The target is an AsnC family transcriptional regulator from Bifidobacteriaceae, possibly just one domain of it.

Target sequence: MSAYISLTPLDYTEASLIPDRLRDVDGIISCDAVSGSSSYLLMVRVASTRKLETLLNTIHAAVPVSTDTTMVLRRYFAK

The site joins two stretches of the target. One, mostly loop, runs from Pro9 to Glu14. The other passes from a helix bearing Asn57, His60, Ala61 and Ala62, through a loop at Val63 and Pro64, into a strand at Val65, Ser66 and Thr67.

Starting nanobody: QVQLQESGGGLVQAGGSLRLSCAASGNTFSLDVNGWYRQAPGKEREFVAAIYLLGGTYYADSVKGRFTISRDNAKNTVYLQMNSLKPEDTAVYYCASDVRRYWGQGTQVTVSS

Here is the predicted structure of the unmutated complex.
């Protein structure tokens, strides 16, 4: 199952370190800097909602961010 | 709307301890994260610690091992236990909720040498 996780830093003095701290976390497929109210957008793939909860706990332990999760219900295409 | 009230600040000697409390009232206590920040005179407000809805915590490097954030959901209260206090910890401490959208009034912590 796939989801997007937007990250909003709680500590902007270290916000630029977030991609490197998350680089090796299992389940994170991509990390993009984005415009808008969030600083980063993750694409993640996990086996279950319980695994998604575990991934969120891992992210929160690695970086001081607030997270907002948007579940992918159907992927119509990917190029 | 959320209202936050800090308490527990005061004067303490270096090496001592204090416990700060942040009581929340209103429509929501926290949607995702509660945090503590501090501001010393002439300095920018800095992040201290966060606690998440699921119980995870994160600490600034300067306080790791000395401070502990916790939450009592039954009392809608977040705590900051501060041990081994140093003069450098002297600041006004603020609690915050919902990605720094809601702030308390602050409580003064003064650590004398």

Mutations are always in the nanobody, and each round builds on the best design so far, the template. Numbering is sequential along each chain, with no antibody scheme. All structures and outcomes here are computed predictions, and none has been confirmed by experiment.

## Round 1: CDR2 and CDR3

Problem: Binder Leu54 rests on target Glu53, Val99 on target Thr8 and Ser66, and Arg100 on target Tyr12, while Thr57 grazes the target helix. What does Leu54Phe/Thr57Ser/Val99Arg/Arg100Ala do?

Solution: It ranks far lower than the template. No reliable binding position emerges, so the contacts cannot tell us which mutation is responsible.

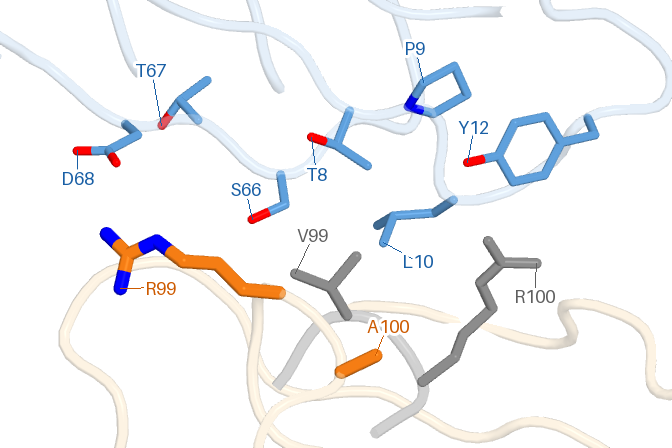
Val99Arg/Arg100Ala near target Thr8, Tyr12 and Ser66, with old side chains gray, new ones orange and target residues blue. The close-ups each come from a single predicted structure, whose polar contacts are dashed; a bond that most other predictions lack is treated as absent in the text.

## Round 2: Two polar groups

Problem: Binder Asp32 brushes target Ser66 and Thr67. Binder Tyr58 hydrogen-bonds to target Arg21 and covers target Ala61 through Pro64. How does Asp32Leu/Tyr58Phe fare?

Solution: The pair scores far below the template, and its placement is uncertain. Both mutations remove hydrogen-bonding groups near polar partners, which may be the cost.

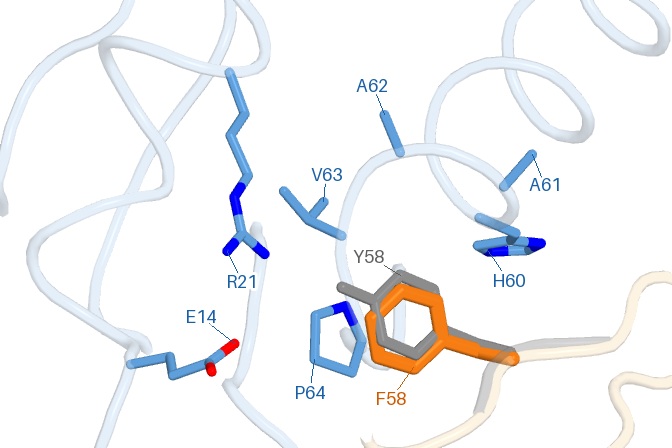
Tyr58Phe, overlaid on the template's pose, near target Arg21 and Pro64.

## Round 3: Changes of size

Problem: Binder Ala50 lightly touches target Leu10, while Asp32, Tyr58 and Arg100 lie by target Ser66, Pro64 and Tyr12, respectively. What follows from Asp32Gln/Ala50Gly/Tyr58Trp/Arg100Thr?

Solution: This set is expected to hurt greatly. With changes spread across the interface and no trustworthy complex, the cause stays open.

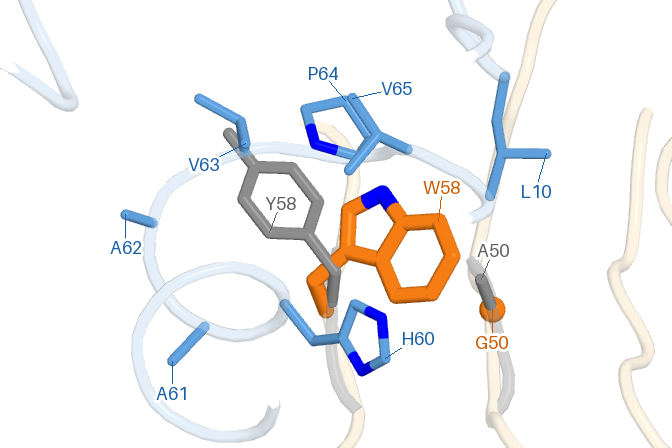
Tyr58Trp/Ala50Gly, overlaid on the template's pose, near target Leu10 and Pro64.

## Round 4: The CDR2 tyrosines

Problem: Binder Tyr52 lies against target His60 and Val65 and hydrogen-bonds to the latter's backbone, while Tyr58 covers the neighbouring target loop. What about Tyr52Asp/Tyr58Ala?

Solution: It is predicted to diminish binding sharply, leaving no clear docking arrangement. Removing both rings probably strips away much of the packing surface.

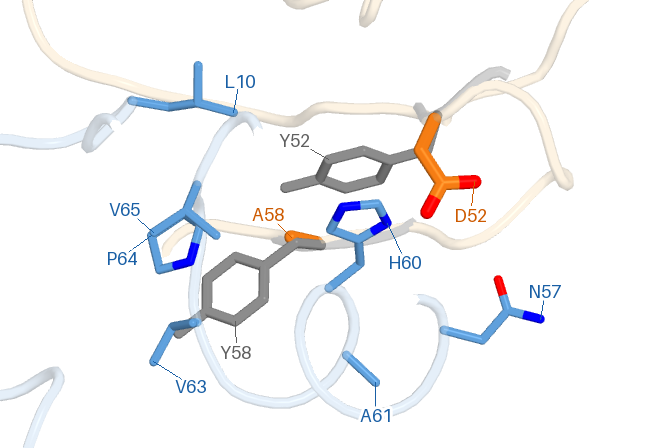
Tyr52Asp/Tyr58Ala, overlaid on the template's pose, near target His60, Pro64 and Val65.

## Round 5: Positions 30 and 58

Problem: Binder Ser30 has no lasting contact, whereas Tyr58 reaches target Arg21. Where does Ser30Ile/Tyr58His rank?

Solution: Far lower than the template. The complex is too uncertain to interpret, and neither mutation is tested alone.

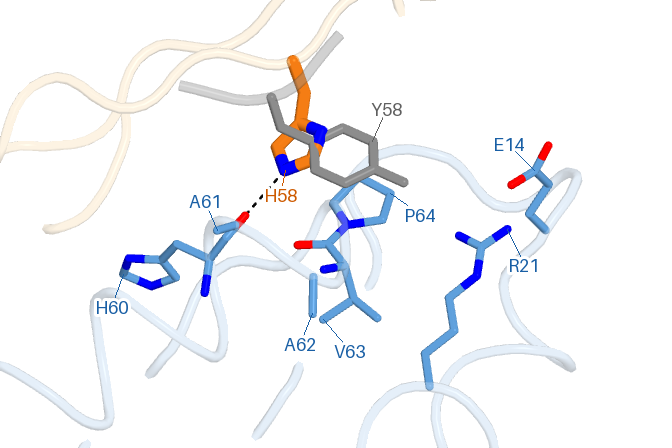
Tyr58His near target Arg21, His60 and Pro64.

## Round 6: Neighbours in CDR2

Problem: Binder Thr57 skims target His60 and Ala61, next to Tyr58 and its bond to target Arg21. How does Thr57Ile/Tyr58Trp compare?

Solution: It scores below the template. Binder Trp58 hydrogen-bonds to the backbone of target His60 and covers target Ala62 through Pro64, while Ile57 finds no consistent partner. The bond to target Arg21 disappears, as does binder Phe47's contact with target Pro64, and these losses may outweigh the gain.

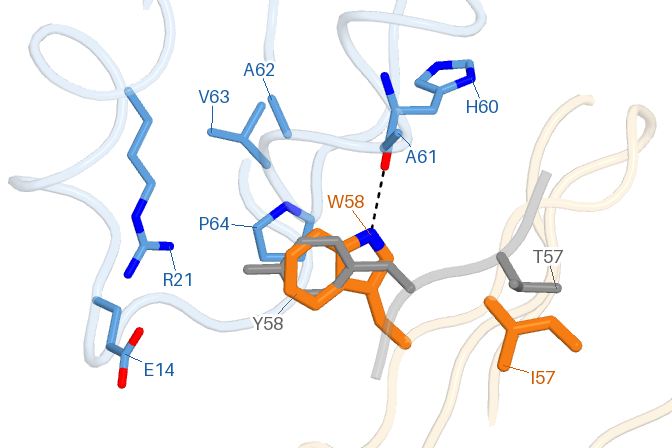
Thr57Ile/Tyr58Trp near target Arg21, His60 and Pro64.

## Round 7: Positions 52 and 54

Problem: Binder Tyr52 bonds to the backbone of target Val65, and Leu54 leans on target Glu53. What happens with Tyr52Leu/Leu54Ser?

Solution: Predicted binding drops steeply, and the nanobody has no settled position. Leucine cannot supply tyrosine's side-chain hydrogen bond, a plausible cause, though the serine may contribute.

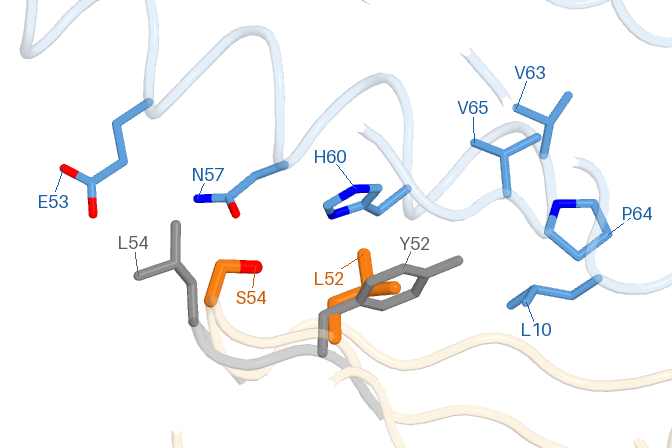
Tyr52Leu/Leu54Ser, overlaid on the template's pose, near target Glu53, His60 and Val65.

## Round 8: A ring at 54

Problem: Binder Leu54 meets target Glu53 at the edge of the site. What does Leu54Phe do alone?

Solution: It is expected to hurt. There is no dependable structure to inspect, but a larger, rigid side chain may fit poorly beside the target helix.

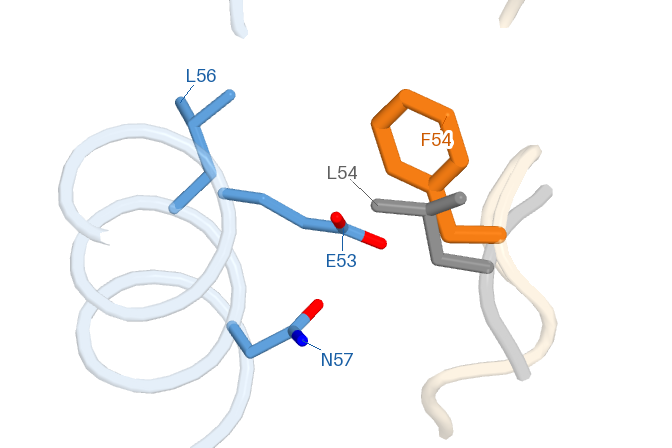
Leu54Phe near target Glu53, Leu56 and Asn57.

## Round 9: CDR1 and CDR3

Problem: Binder Leu31 has no regular partner, Asp32 and Val99 border target Ser66, and Arg100 meets target Tyr12. How does the charge-preserving Leu31Phe/Asp32Glu/Val99Ala/Arg100Lys score?

Solution: Far below the template, with no credible binding geometry to explain why. Preserving charge evidently does not ensure a similar prediction.

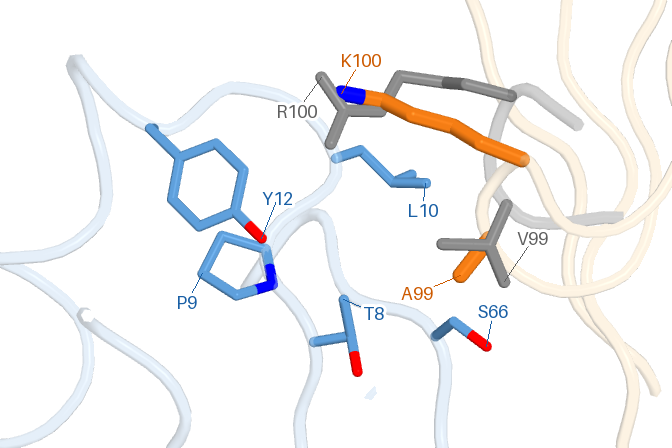
Val99Ala/Arg100Lys near target Thr8, Tyr12 and Ser66.

## Round 10: CDR1 and CDR2

Problem: Binder Asn34 and Gly56 lack steady contacts, Asp32 just reaches the target strand, and Tyr58 bonds to target Arg21. What do you expect of Asp32Glu/Asn34Asp/Gly56Ile/Tyr58His?

Solution: It ranks higher and becomes the template. Binder Glu32 hydrogen-bonds to target His60, Ser66 and Thr67, including the Thr67 backbone. Binder Ile56 nestles against target His60 and Ala61, while His58 bonds to the target His60 backbone and meets target Val63 and Pro64. Binder Asp34 has no steady contact, Phe47 leaves target Pro64, and Leu54 leaves target Glu53.

Glutamate's longer reach and isoleucine's added surface plausibly help enclose target His60. Yet Asp32Glu and Tyr58His each appear in earlier losing sets, so the credit belongs to the combination.

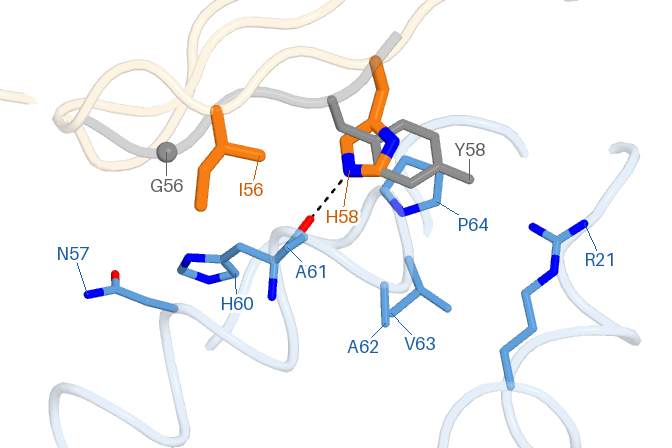
Gly56Ile/Tyr58His near target His60, Ala61 and Pro64.

## Round 11: Around target His60

Problem: Binder Glu32, Ile56 and His58 all engage target His60, while Arg100 now lacks a steady contact. What does Glu32Ile/Ile56Leu/His58Asn/Arg100Pro do?

Solution: It is predicted to diminish binding greatly, and no convincing complex forms. Isoleucine cannot make glutamate's side-chain hydrogen bonds, one possible cause among several.

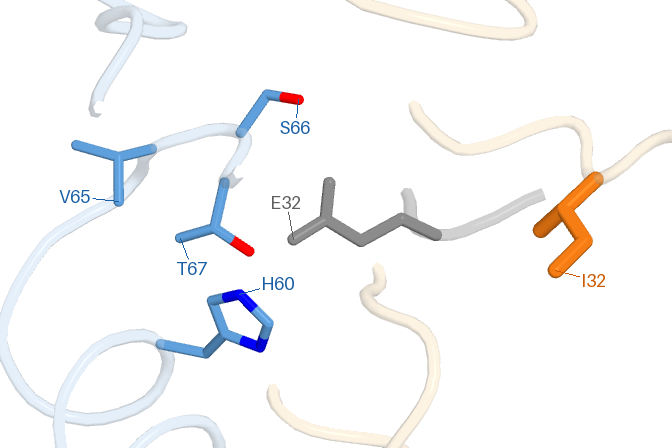
Glu32Ile, overlaid on the template's pose, near target His60, Ser66 and Thr67.

## Round 12: A ring at 33

Problem: Binder Val33 makes a hydrophobic contact with target Leu10. Is Val33Tyr expected to help or hurt?

Solution: It is expected to hurt badly, leaving the nanobody's placement unresolved. The space beside target Leu10 probably suits a compact side chain better than a bulky ring with a polar tip.

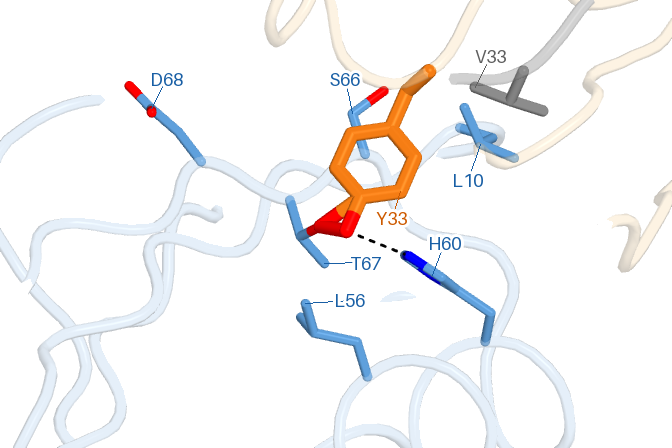
Val33Tyr near target Leu10, His60 and Ser66.

## Round 13: Proline in CDR3

Problem: Binder Val99 now sits against target Leu10 and Ser66. How does Val99Pro fare?

Solution: It scores above the template and is carried forward. Binder Pro99 keeps only the contact with target Ser66, so added packing does not explain the gain. A change in loop shape might.

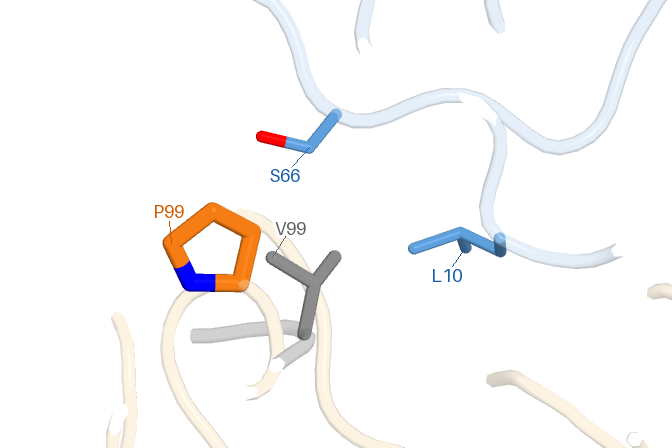
Val99Pro near target Leu10 and Ser66.

## Round 14: Two glycines

Problem: Binder Leu54 only grazes target Asn57, and Pro99 rests on target Ser66. What comes of Leu54Gly/Pro99Gly?

Solution: The pair is predicted to boost binding and gives the new template. Binder Gly54 has no steady contact, Gly99 brushes target Leu10 and Ser66, and Val33 gains contact with target Ser66. Less bulk may let the loops settle more comfortably, though the two mutations' effects cannot be separated.

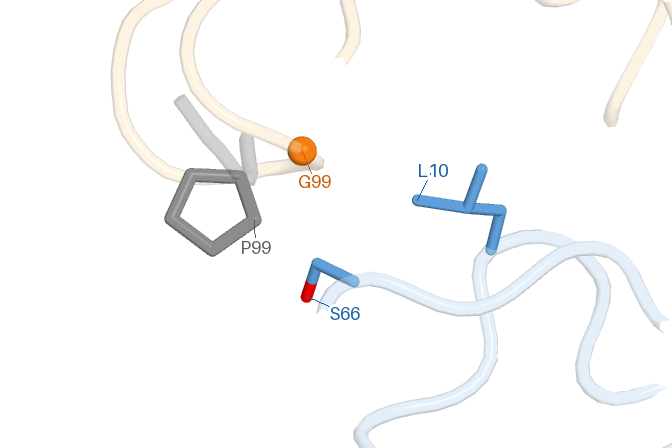
Pro99Gly near target Leu10 and Ser66.

## Round 15: Positions 58 and 100

Problem: Binder His58 bonds to the backbone of target His60, and Arg100 lies across target Leu10 and Tyr12. Where does His58Tyr/Arg100Ile land?

Solution: It ranks far lower, without a reliable docked structure. The original tyrosine may be too long to reproduce histidine's backbone bond, but this round alone cannot assign the loss.

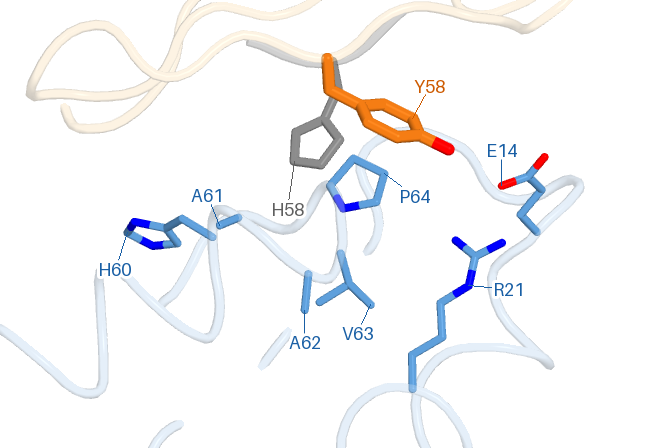
His58Tyr, overlaid on the template's pose, near target Arg21, His60 and Pro64.

## Round 16: Positions 29 and 100

Problem: Binder Phe29 has no stable contact, and Arg100 still meets target Leu10 and Tyr12. What about Phe29Gly/Arg100Ile?

Solution: It scores about level, and the template stays. Binder Gly29 remains unengaged, and Ile100 only skims target Thr8 and Leu10. The arginine's packing therefore seems dispensable, which points to His58Tyr as the likelier cause in the previous round.

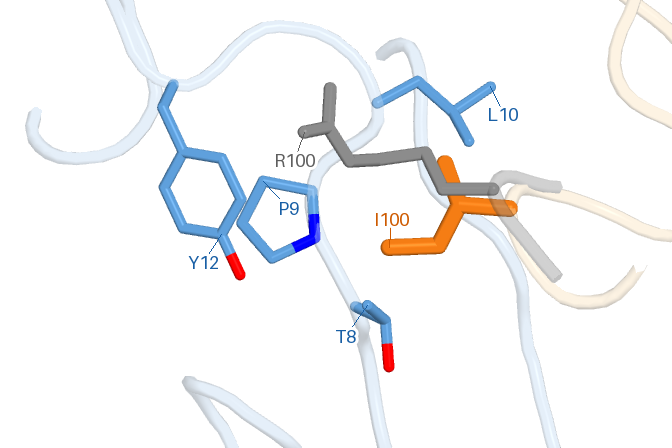
Arg100Ile near target Thr8, Leu10 and Tyr12.

## Round 17: An amide at 50

Problem: Binder Ala50 sits just within reach of target Leu10. What does Ala50Asn do?

Solution: This single mutation ranks far lower, with no well-defined complex. A larger, polar amide probably crowds the hydrophobic leucine or lacks hydrogen-bond partners there.

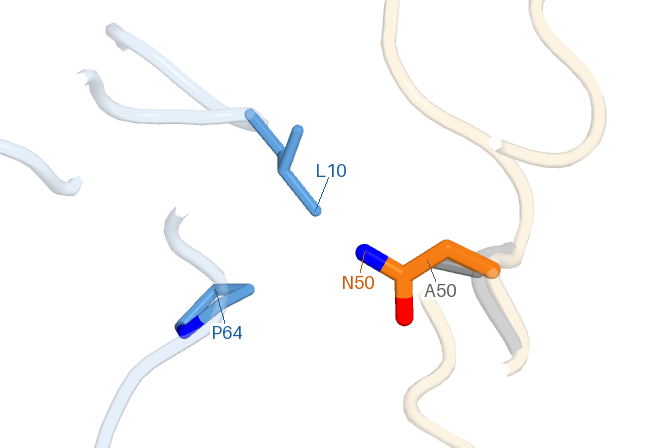
Ala50Asn, overlaid on the template's pose, near target Leu10 and Pro64.

## Round 18: All three loops

Problem: Binder Glu32 bonds to target His60 and Thr67, and Tyr52 to the backbone of target Val65. Binder Ile56 meets the target helix, and Gly99 brushes target Leu10 and Ser66. How does Glu32Asp/Tyr52Phe/Ile56Leu/Gly99Arg compare?

Solution: It scores far below the template and cannot be placed with confidence. A shorter acid and a missing hydroxyl could break hydrogen bonds, and arginine could crowd CDR3, but no cause is isolated.

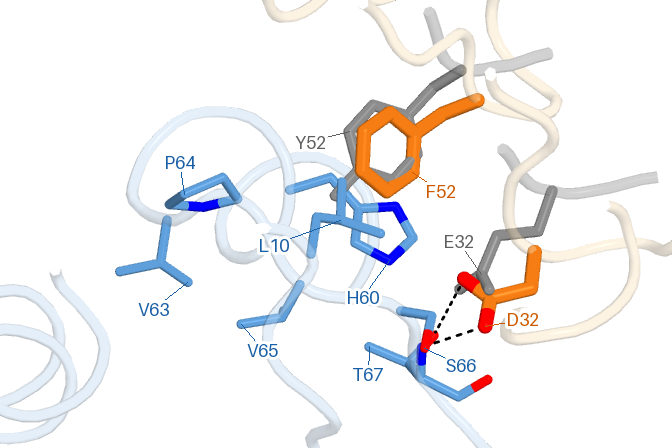
Glu32Asp/Tyr52Phe, overlaid on the template's pose, near target His60, Val65 and Thr67.

## What the predictions favor

The best design comes from round 14 and carries Asp32Glu/Asn34Asp/Leu54Gly/Gly56Ile/Tyr58His/Val99Gly. It ranks far higher than the starting nanobody, and its interface is predicted with confidence.

Final sequence: QVQLQESGGGLVQAGGSLRLSCAASGNTFSLEVDGWYRQAPGKEREFVAAIYLGGITHYADSVKGRFTISRDNAKNTVYLQMNSLKPEDTAVYYCASDGRRYWGQGTQVTVSS

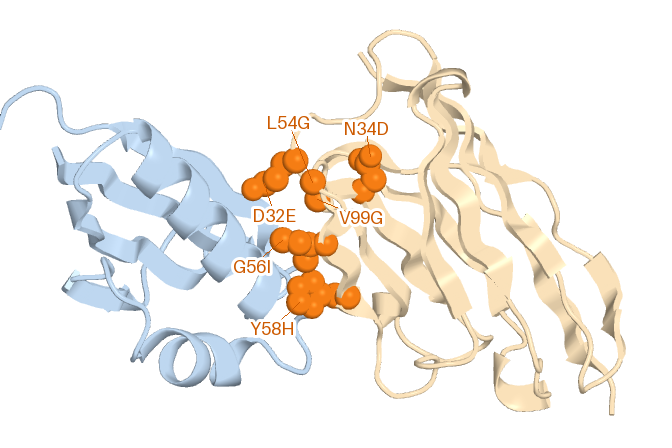
The whole final complex, with the target pale blue, the binder pale orange and side chains that differ from the start as orange spheres.

The predictions favor a binder that surrounds target His60 and hydrogen-bonds to the nearby backbone. Binder Glu32 offers a long acid to target His60 and Thr67, and Tyr52 offers a ring to target His60 and a bond to target Val65. Binder Ile56 adds hydrophobic surface against the helix, while the compact polar ring of His58 bonds to the target His60 backbone. The evidence supports these residues as a group.

Around target Leu10, the favored surface has small nonpolar side chains at binder positions 33 and 50, with framework Phe47 supplying packing and Tyr37 a bond to the target backbone. Glycines at binder positions 54 and 99 are favored together, and position 100 appears more tolerant.

The clearest things to avoid in the binder are a bulky ring at 33 or 54 and an amide at 50, each predicted to hurt alone. Replacing Glu32, Tyr52, Ile56 or His58 also looks risky, though those losses all come from combined mutations.